Interviewer: The target is a Peptidase M15A C-terminal domain-containing protein from Bacteroidota: MGFDEQFAPSQDVINNLRLLCENVLQPLRESLGRGVFVNSGYRAPRTNEAVGGSRTSQHLTGQAADIEVGHLTIEQLYQRIKNSGLPFDQLIQEFDQWVHVSYTAAGGRKQCLRAVRENGKVKYIPD

The starting binder is a nanobody, numbered sequentially: QVQLVESGGALVQPGGSLRLSCAASGFTSVLSTMRWYRQAPGKEREWVAGINSDEGITSYEDSVKGRFTISRDDARNTVYLQMNSLKPEDTAVYYCAKKVIYSGGEAETYWGQGTQVTVSS

Backbone model:
């Protein structure tokens, strides 16, 4: 992979990742009794462009993670978090491939979306 | 032609250690994650550990956290699973998997053939 420079994020990004883990990911792990796999967290600008990241602001700042849980489908994980009372900002069921979840210290929107592909283009559908 | 080859499975005594390796070849450079799963006889395959390609963030199933460590060597395109304090319940075929994420949200998972780990006295 040739992205070694993206492993040196700013202190603000590190702080954001910590807050996401403390307020969302760790409580989720505890409530499930199962490990949470983080597919992606912070994305440096080059990495984000390489994957076509149209939702760039929160991965670029370390405020979001794309996750899976081994004993749940993506839809089950999405619904579990949606109904959980966890203080997320944005929750997205992405393509039945992972769940995107974010946190901001300023208070969360609790925005729930689904990402689907229509005619080769990504659409975000409110839920 | 993409390929994942696991190695390092063996018979060990309880409390012992093993290191599994998974060599990846034929993959293009895209966002991906490397993962270890295991399947004991008569049980469903379960996720054990994972590492993402971008940040090197590691994740573990609760039953192995603190005993197993996933790591990678980018120069060799190889992922490792260091397994310490092994228990009979860790006996399983261990599979390496790579989930490749393409632009636009398309993803595909590739599997190795597996390597047997047996923990018994």
């Amino acid at each position: 992979m040739g992205f070694d420079e993206q492993f040196a994020p700013s202190q603000d990004v590190i702080n954001n990742l910590r807050l996401l883990c403390e307020n969302v990911l760790q409580p989720l792990r505890e409530s499930l009794g199962r490990g949470v796999f983080v597919n992606s967290g912070y994305r440096a600008p080059r990495t984000n462009e390489a994957v076509g990241g149209s939702r760039t602001s929160q991965h670029l700042t370390g405020q979001a993670a794309d996750i899976e849980v081994g004993h749940l489908t993506i839809e089950q994980l999405y619904q579990r978090i949606k109904n959980s009372g966890l203080p997320f900002d944005q929750l997205i069921q992405e393509f039945d491939q992972w769940v995107h979840v974010s946190y901001t210290a300023a208070g969360g929107r609790k925005q729930c979306l689904r990402a689907v592909r229509e005619n080769g283009k990504v659409k975000y559908i409110p839920d | 032609q993409v390929q994942l080859v696991e190695s390092g499975g063996a018979l060990v005594q309880p409390g012992g250690s093993l290191r599994l390796s998974c060599a990846a070849s034929g993959f293009t450079s895209v966002l991906s994650t490397m993962r270890w799963y295991r399947q004991a006889p008569g049980k469903e395959r379960e996720w054990v550990a994972g590492i993402n390609s971008d940040e090197g963030i590691t994740s573990y199933e609760d039953s192995v956290k603190g005993r197993f460590t996933i790591s990678r060597d980018d120069a060799r395109n190889t992922v490792y699973l260091q397994m310490n304090s092994l228990k009979p319940e860790d006996t399983a075929v261990y599979y390496c998997a790579k989930k490749v994420i393409y632009s636009g949200g398309e993803a595909e998972t590739y599997w190795g053939q597996g390597t047997q780990v047996t923990v018994s006295s």

Designer: All structures and binding outcomes here are computer predictions, not measurements.

Interviewer: The first trial makes G105L and E106Y in the binder's CDR3. Gly105 only grazes the target's Phe95, Gln97, Trp98 and Arg117, and Glu106 grazes that same arginine. Is predicted binding diminished?

Designer: No, it is enhanced, and this becomes the baseline. Leu105 packs against target Val51, Phe95 and Trp98, with backbone hydrogen bonds to Val51 and Arg117, while the binder's Tyr106 rests on Arg117. Covering that hydrophobic patch probably helps, though neither mutation is tested alone.

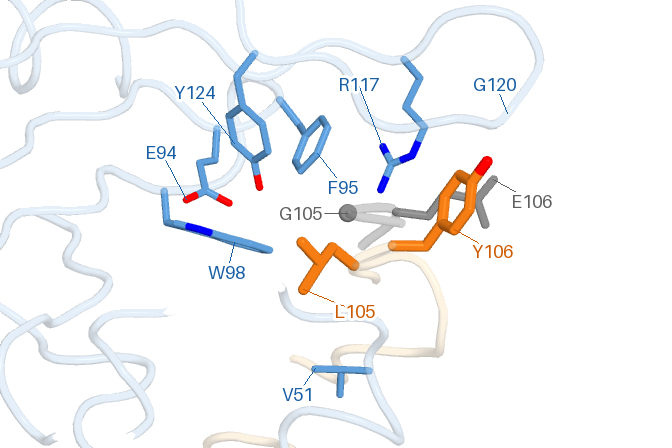
G105L and E106Y near target Val51, Phe95, Trp98 and Arg117, with old side chains gray, new ones orange and target residues blue. Dashes in these pictures mark polar contacts in a single prediction; the text follows the consensus of the predictions, so the two can differ.

Interviewer: Next come D54N in CDR2 and I101V in CDR3. Asp54 brushes target Thr47, and Ile101 sits against target Val51 and Trp98. Is the target held more firmly than by the baseline?

Designer: Yes, more firmly in the prediction, so both are kept. Asn54 hydrogen-bonds to the backbone of target Tyr42, and Val101 retains isoleucine's partners. A neutral amide may suit that backbone better than a carboxylate, but either mutation could be responsible.

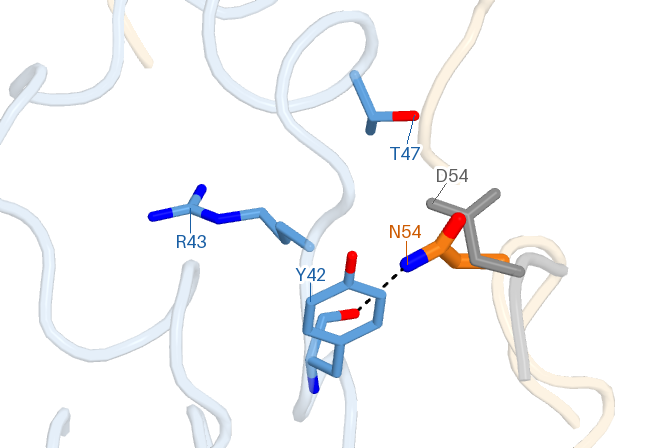
D54N beside target Tyr42, Arg43 and Thr47.

Interviewer: The binder's Gly50, in CDR2, lightly touches target Phe37, and its Ser103, in CDR3, skims target Ala50 and Val51. True or false: G50Q with S103E changes binding very little.

Designer: False. Predicted binding deteriorates sharply, and the baseline stands. There is no reliable bound structure to inspect. Glutamine may not fit where glycine sits, or the added charge may be unwelcome.

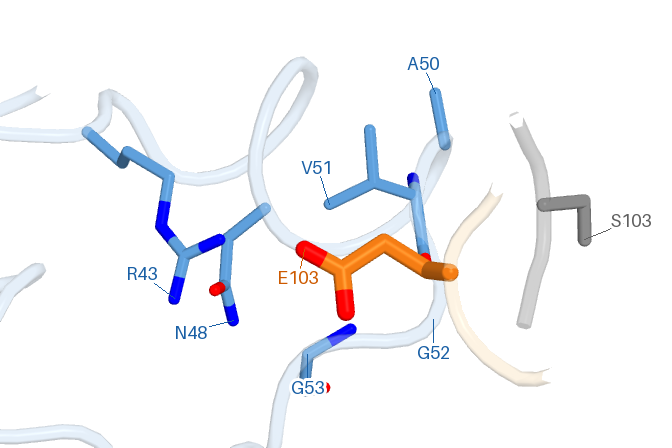
S103E, overlaid on the earlier design's pose, near target Arg43, Ala50 and Val51.

Interviewer: Ser59 in CDR2 lies against target Phe37. How does S59A alter the interaction?

Designer: The modelled interaction is enhanced, and Ala59 joins the baseline. It keeps the same contact, while the binder's Leu31 gains one with target Ser40. A small nonpolar methyl group plausibly suits the aromatic ring better than a hydroxyl does.

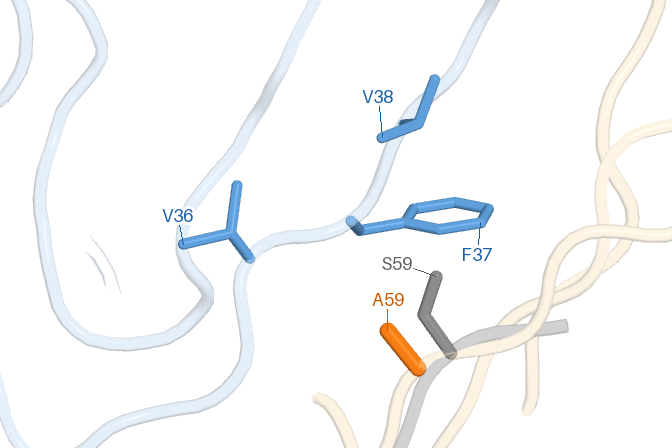
S59A beside target Val36, Phe37 and Val38.

Interviewer: Now take L31P, T33V, Y102F and S103Y. In CDR1, Leu31 contacts target Ser40 and Val51, and Thr33 contacts target Phe37 and Asn39. In CDR3, Tyr102 and Ser103 graze target Val51, the serine also Ala50. Is this bad news for binding?

Designer: Yes, very bad news by the prediction, and all four are dropped. The variant cannot be placed on the target with confidence. Proline might distort CDR1, or Tyr103 might crowd the target, but the cause is unresolved.

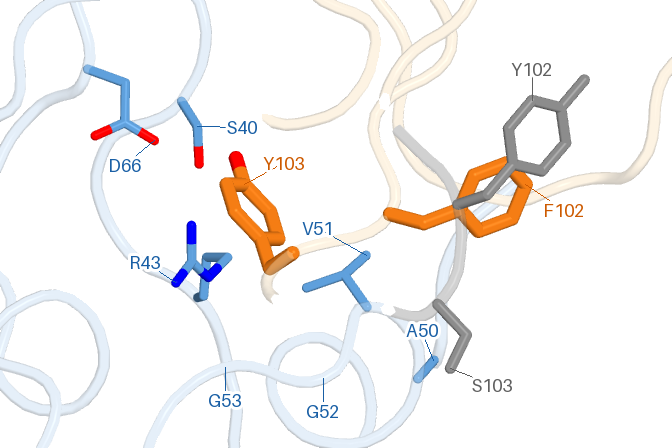
S103Y and Y102F, overlaid on the earlier design's pose, near target Arg43, Ala50 and Val51.

Interviewer: Val30 in CDR1 leans on target Phe3. Is binding diminished in the V30I variant?

Designer: No, it is predicted to be about the same, so the baseline keeps valine. Ile30 meets target Thr47 and Ala50 instead of Phe3, which looks like an even trade.

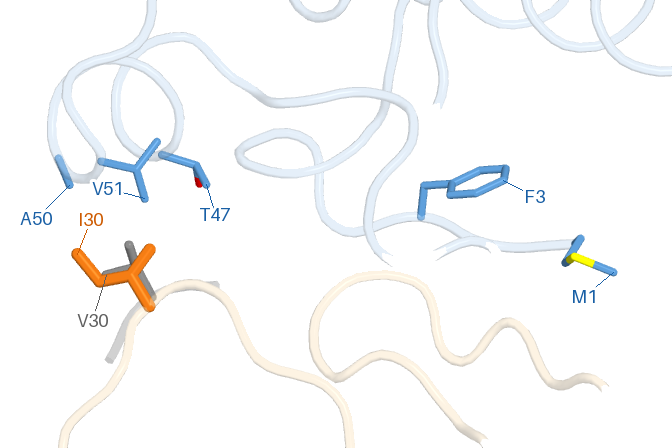
V30I with target Phe3, Thr47 and Ala50.

Interviewer: The binder's Gly50 and Ile51 both make only glancing contact with target Phe37. Do G50L and I51V leave the target bound more firmly?

Designer: No, far less firmly according to the prediction, and neither is adopted here. No dependable pose emerges. Both variants so far that enlarge Gly50 fare badly, suggesting little room beside the target's ring.

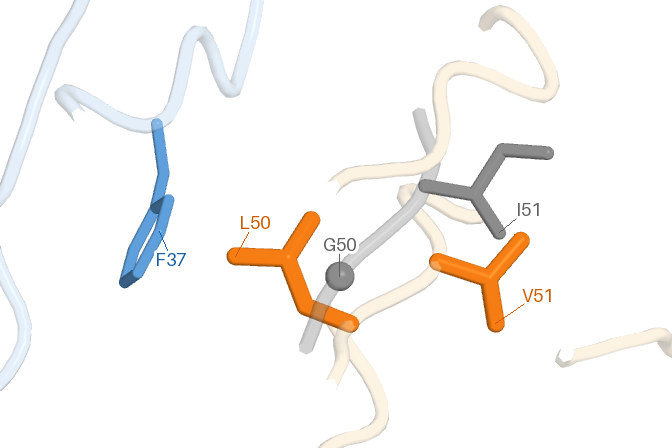
G50L and I51V next to target Phe37.

Interviewer: The next trial combines S29D, V30I, I51V and S53I. Ser29 brushes target Met1, Val30 rests on target Phe3, Ile51 grazes target Phe37, and Ser53 has no consistent partner. True or false: binding changes very little.

Designer: False. Computed binding improves, and all four enter the baseline. Ile30 spans target Phe3, Thr47 and Ala50, and Ile53 reaches target Met1. Asp29 makes no stable contact, and the binder's Val51 still only grazes target Phe37. The extra hydrophobic packing may explain the gain. Since I51V is tolerated here, G50L is the likelier culprit in the previous trial.

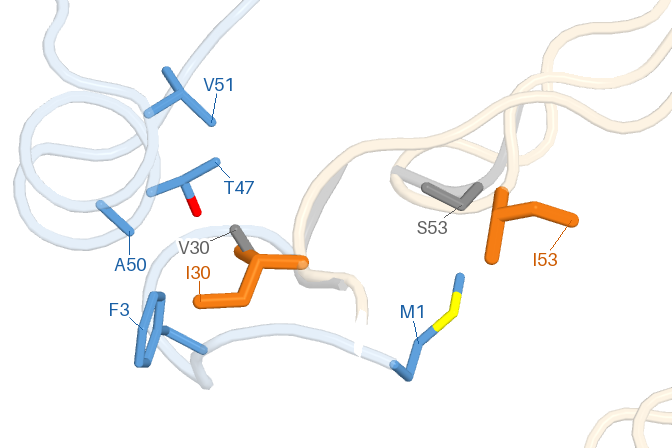
V30I and S53I with target Met1, Phe3, Thr47 and Ala50.

Interviewer: Consider E55N, A59S, S103R and Y106R. Glu55 in CDR2 hydrogen-bonds to the backbone of target Gly41 and Tyr42. Ala59 sits on target Phe37, Ser103 skims target Ala50 and Val51, and Tyr106 lies on target Arg117. What happens to the interaction?

Designer: It is predicted to diminish, so the baseline stays. Ser59 and Arg103 gain hydrogen bonds to the target backbone, but Asn55 loses glutamate's, and Arg106 puts a positive charge beside target Arg117. Those costs, along with undoing the favorable S59A, probably outweigh the new bonds.

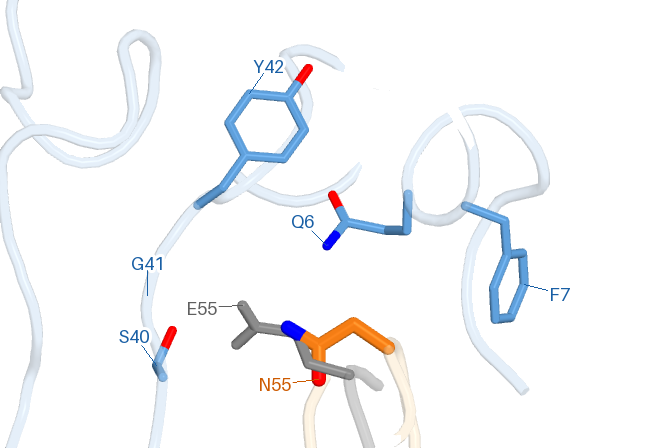
E55N near target Gln6, Phe7, Gly41 and Tyr42.

Interviewer: Asn52 in CDR2 hydrogen-bonds to the backbone of target Val38 and touches Asn39. The backbone of Gly104 in CDR3 bonds to target Val51 and Arg117. Are N52F and G104Y bad news?

Designer: Yes, expected binding falls steeply, and both are discarded. No trustworthy complex is predicted. Phenylalanine cannot make asparagine's side-chain hydrogen bond, and tyrosine may prevent a close approach that glycine allows, so either could be to blame.

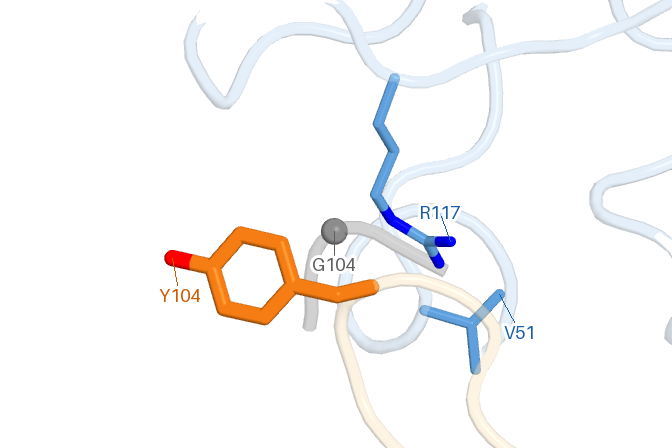
G104Y with target Val51 and Arg117.

Interviewer: What about E55K with K99Y? Glu55 holds the target backbone at Gly41 and Tyr42, while Lys99 in CDR3 forms a salt bridge with target Glu68 and hydrogen bonds with target Gln97. Is binding diminished?

Designer: Yes, greatly diminished in the prediction, leaving the baseline unchanged. The bound arrangement is uncertain, but chemistry offers two possible reasons: lysine cannot accept hydrogen bonds as glutamate does, and tyrosine cannot supply the salt bridge.

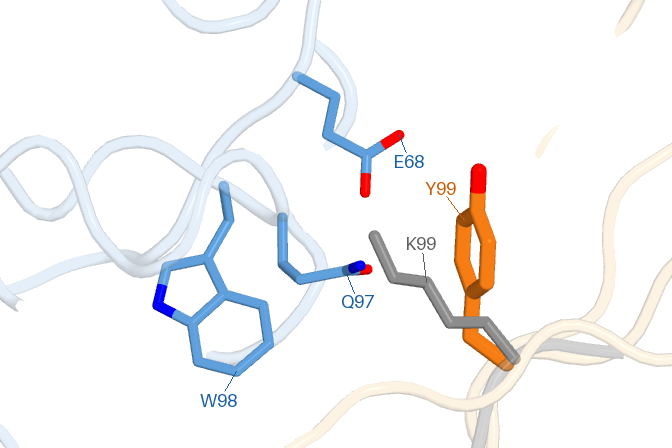
K99Y, overlaid on the earlier design's pose, near target Glu68, Gln97 and Trp98.

Interviewer: K99R, Y102P, L105Y and Y106R all fall in CDR3. Lys99 engages target Glu68 and Gln97, and Tyr102 brushes target Val51. Leu105 contacts target Val51, Phe95 and Arg117, and Tyr106 rests on that arginine. Is the target bound more firmly?

Designer: No, much less firmly as modelled, and none is kept. Arg99 preserves the salt bridge, and Tyr105 still meets target Phe95 and Arg117. However, binder positions 101, 104 and 105 all lose hold of target Val51, Pro102 has no lasting contact, and Arg106 scarcely reaches target Gln97 and Arg117. The loop seems to shift away from one side of its site.

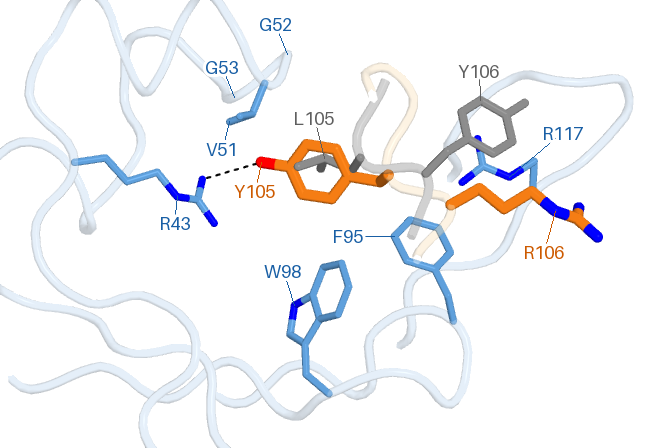
L105Y and Y106R among target Val51, Phe95, Trp98 and Arg117.

Interviewer: Now come I30L, T33N, G104H and Y106F. Ile30 contacts target Phe3, Thr47 and Ala50, and Thr33 contacts target Phe37 and Asn39. Gly104 bonds to target Val51 and Arg117, and Tyr106 lies against the latter. True or false: binding hardly changes.

Designer: False. Predicted binding deteriorates severely, so the baseline holds. Without a credible pose, contacts cannot explain it. Another poor result on replacing Gly104 hints that glycine matters there, although neither trial isolates it.

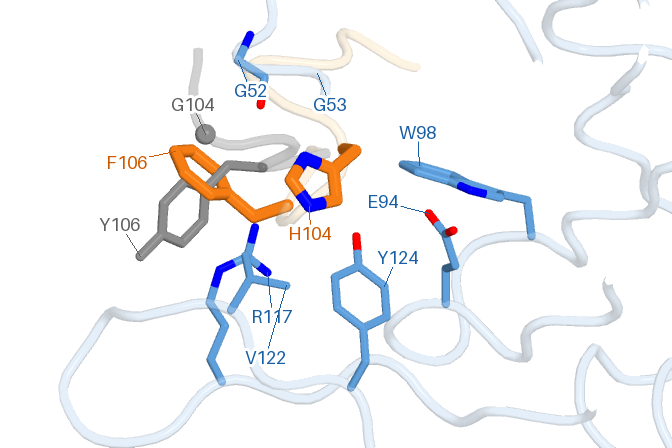
G104H and Y106F, overlaid on the earlier design's pose, near target Gly52, Trp98 and Arg117.

Interviewer: The binder's Leu105 packs against target Val51 and Phe95, with backbone bonds to Val51 and Arg117. How does L105T alone alter the interaction?

Designer: The computed interaction is diminished, and leucine stays. Thr105 touches target Phe95 and Val122 but loses those bonds. Its neighbors suffer too: Gly104 and Tyr106 lose their contacts with target Arg117, and Ala107 its packing on target Gln97. Leucine's longer hydrophobic side chain appears to seat this whole stretch of loop.

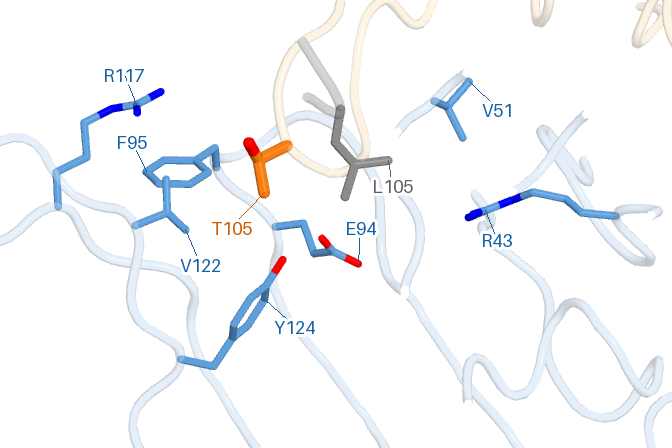
L105T with target Val51, Phe95, Arg117 and Val122.

Interviewer: Take R35M, G50I, V51F and N52L. Arg35 in CDR1 lies on target Phe37, hydrogen-bonds to Asn39 and forms a salt bridge with Glu68. The binder's Gly50 and Val51 graze target Phe37, and its Asn52 engages target Val38 and Asn39. Is this bad news for binding?

Designer: Yes, the predicted loss is large, and the set is rejected. No convincing bound structure results. These hydrophobic side chains cannot reproduce the polar bonds, and enlarging Gly50 may again cause crowding.

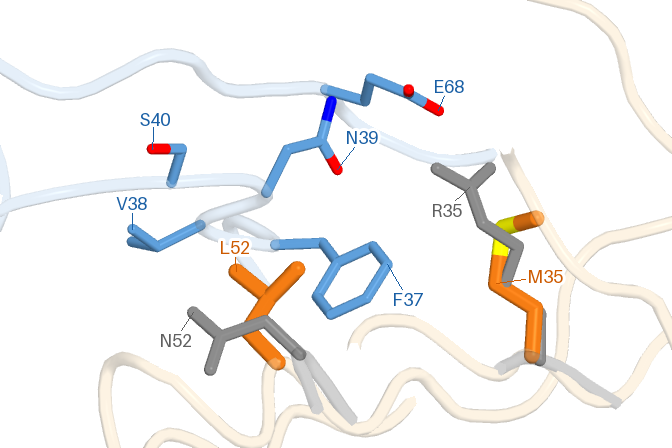
N52L and R35M, overlaid on the earlier design's pose, near target Phe37, Val38, Asn39 and Glu68.

Interviewer: The binder's Glu55 bonds to target Gly41 and Tyr42, and its Ala59 rests on target Phe37. Is binding diminished with E55H and A59W?

Designer: Yes, it is predicted to be far weaker, and neither carries forward. His55 bonds to target Tyr42 but not Gly41. Trp59 spreads over target Gly35, Val36 and Phe37, bonding to the Gly35 backbone, while the binder's Asn52 switches its bond from target Val38 to Asn39. Tryptophan may displace its neighbors despite its added contacts, and histidine may only partly replace glutamate.

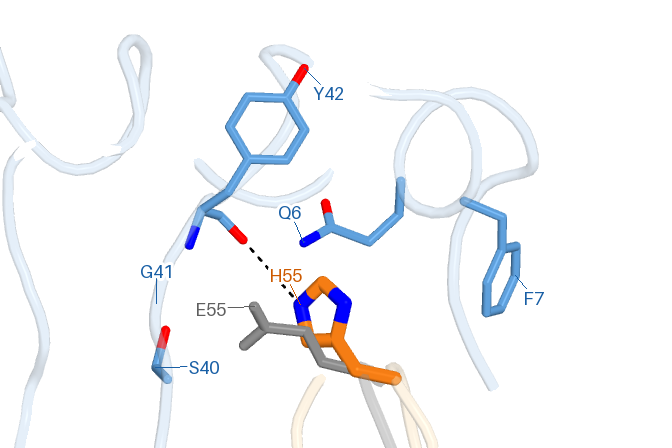
E55H near target Ser40, Gly41 and Tyr42.

Interviewer: In CDR1, Ile30 sits against target Phe3, Thr47 and Ala50, and Thr33 against target Phe37 and Asn39. Do I30R and T33S leave the target bound more firmly?

Designer: No, less firmly in the prediction, so the baseline remains. Arg30 keeps only target Ala50, and Ser33 only target Phe37. Target Gln97 gains bonds to the CDR3 backbone but loses some contact with the binder's Lys99. Thinner packing in CDR1 is a plausible cause.

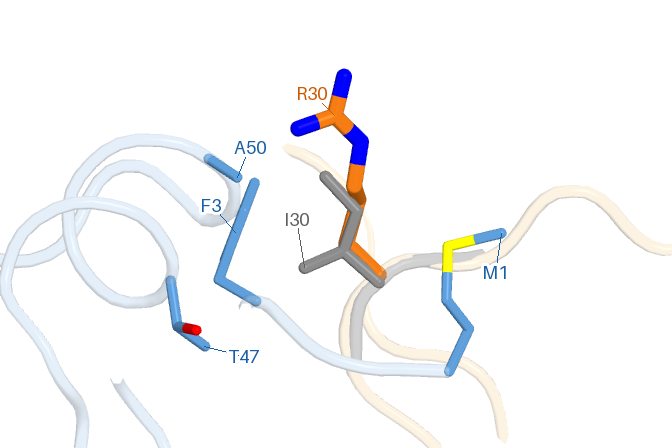
I30R with target Phe3, Thr47 and Ala50.

Interviewer: Which design is best overall?

Designer: The one carrying S29D, V30I, I51V, S53I, D54N, S59A, I101V, G105L and E106Y. It has a confidently modelled interface and is predicted to bind far better than the start: QVQLVESGGALVQPGGSLRLSCAASGFTDILSTMRWYRQAPGKEREWVAGVNINEGITAYEDSVKGRFTISRDDARNTVYLQMNSLKPEDTAVYYCAKKVVYSGLYAETYWGQGTQVTVSS

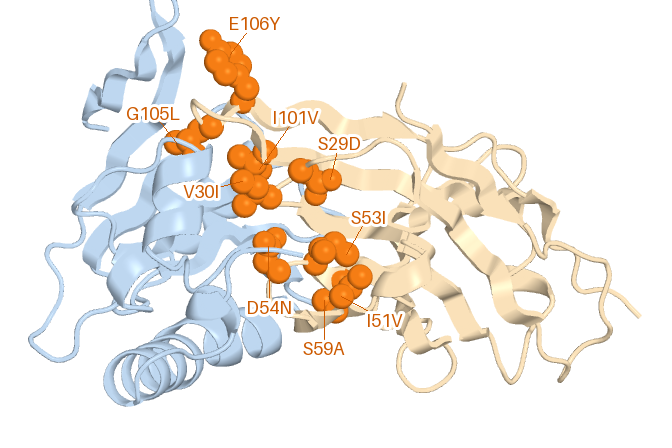
The whole final complex, with the target pale blue, the binder pale orange and side chains that differ from the start as orange spheres.

Interviewer: What does this target want from a binder?

Designer: The predictions favor hydrophobic packing around a retained set of polar contacts. The binder's Arg35 and Lys99 pair with target Glu68, while its Asn52 and Glu55 hydrogen-bond to the target backbone at Val38, Gly41 and Tyr42.

Single mutations give the clearest preferences: alanine over serine at binder position 59, against target Phe37, and leucine over threonine at 105, against target Val51 and Phe95. Combined mutations support Tyr106 on target Arg117, Ile30 and Ile53 toward the target's N-terminus, and the binder's Asn54 with Val101. They also favor keeping its Leu31 and Thr33.

The predictions argue against enlarging the binder's Gly50 or Gly104, replacing its Glu55, putting proline at 31 or 102, or placing a positive charge beside target Arg117, though each of these warnings rests on mutations made in combination.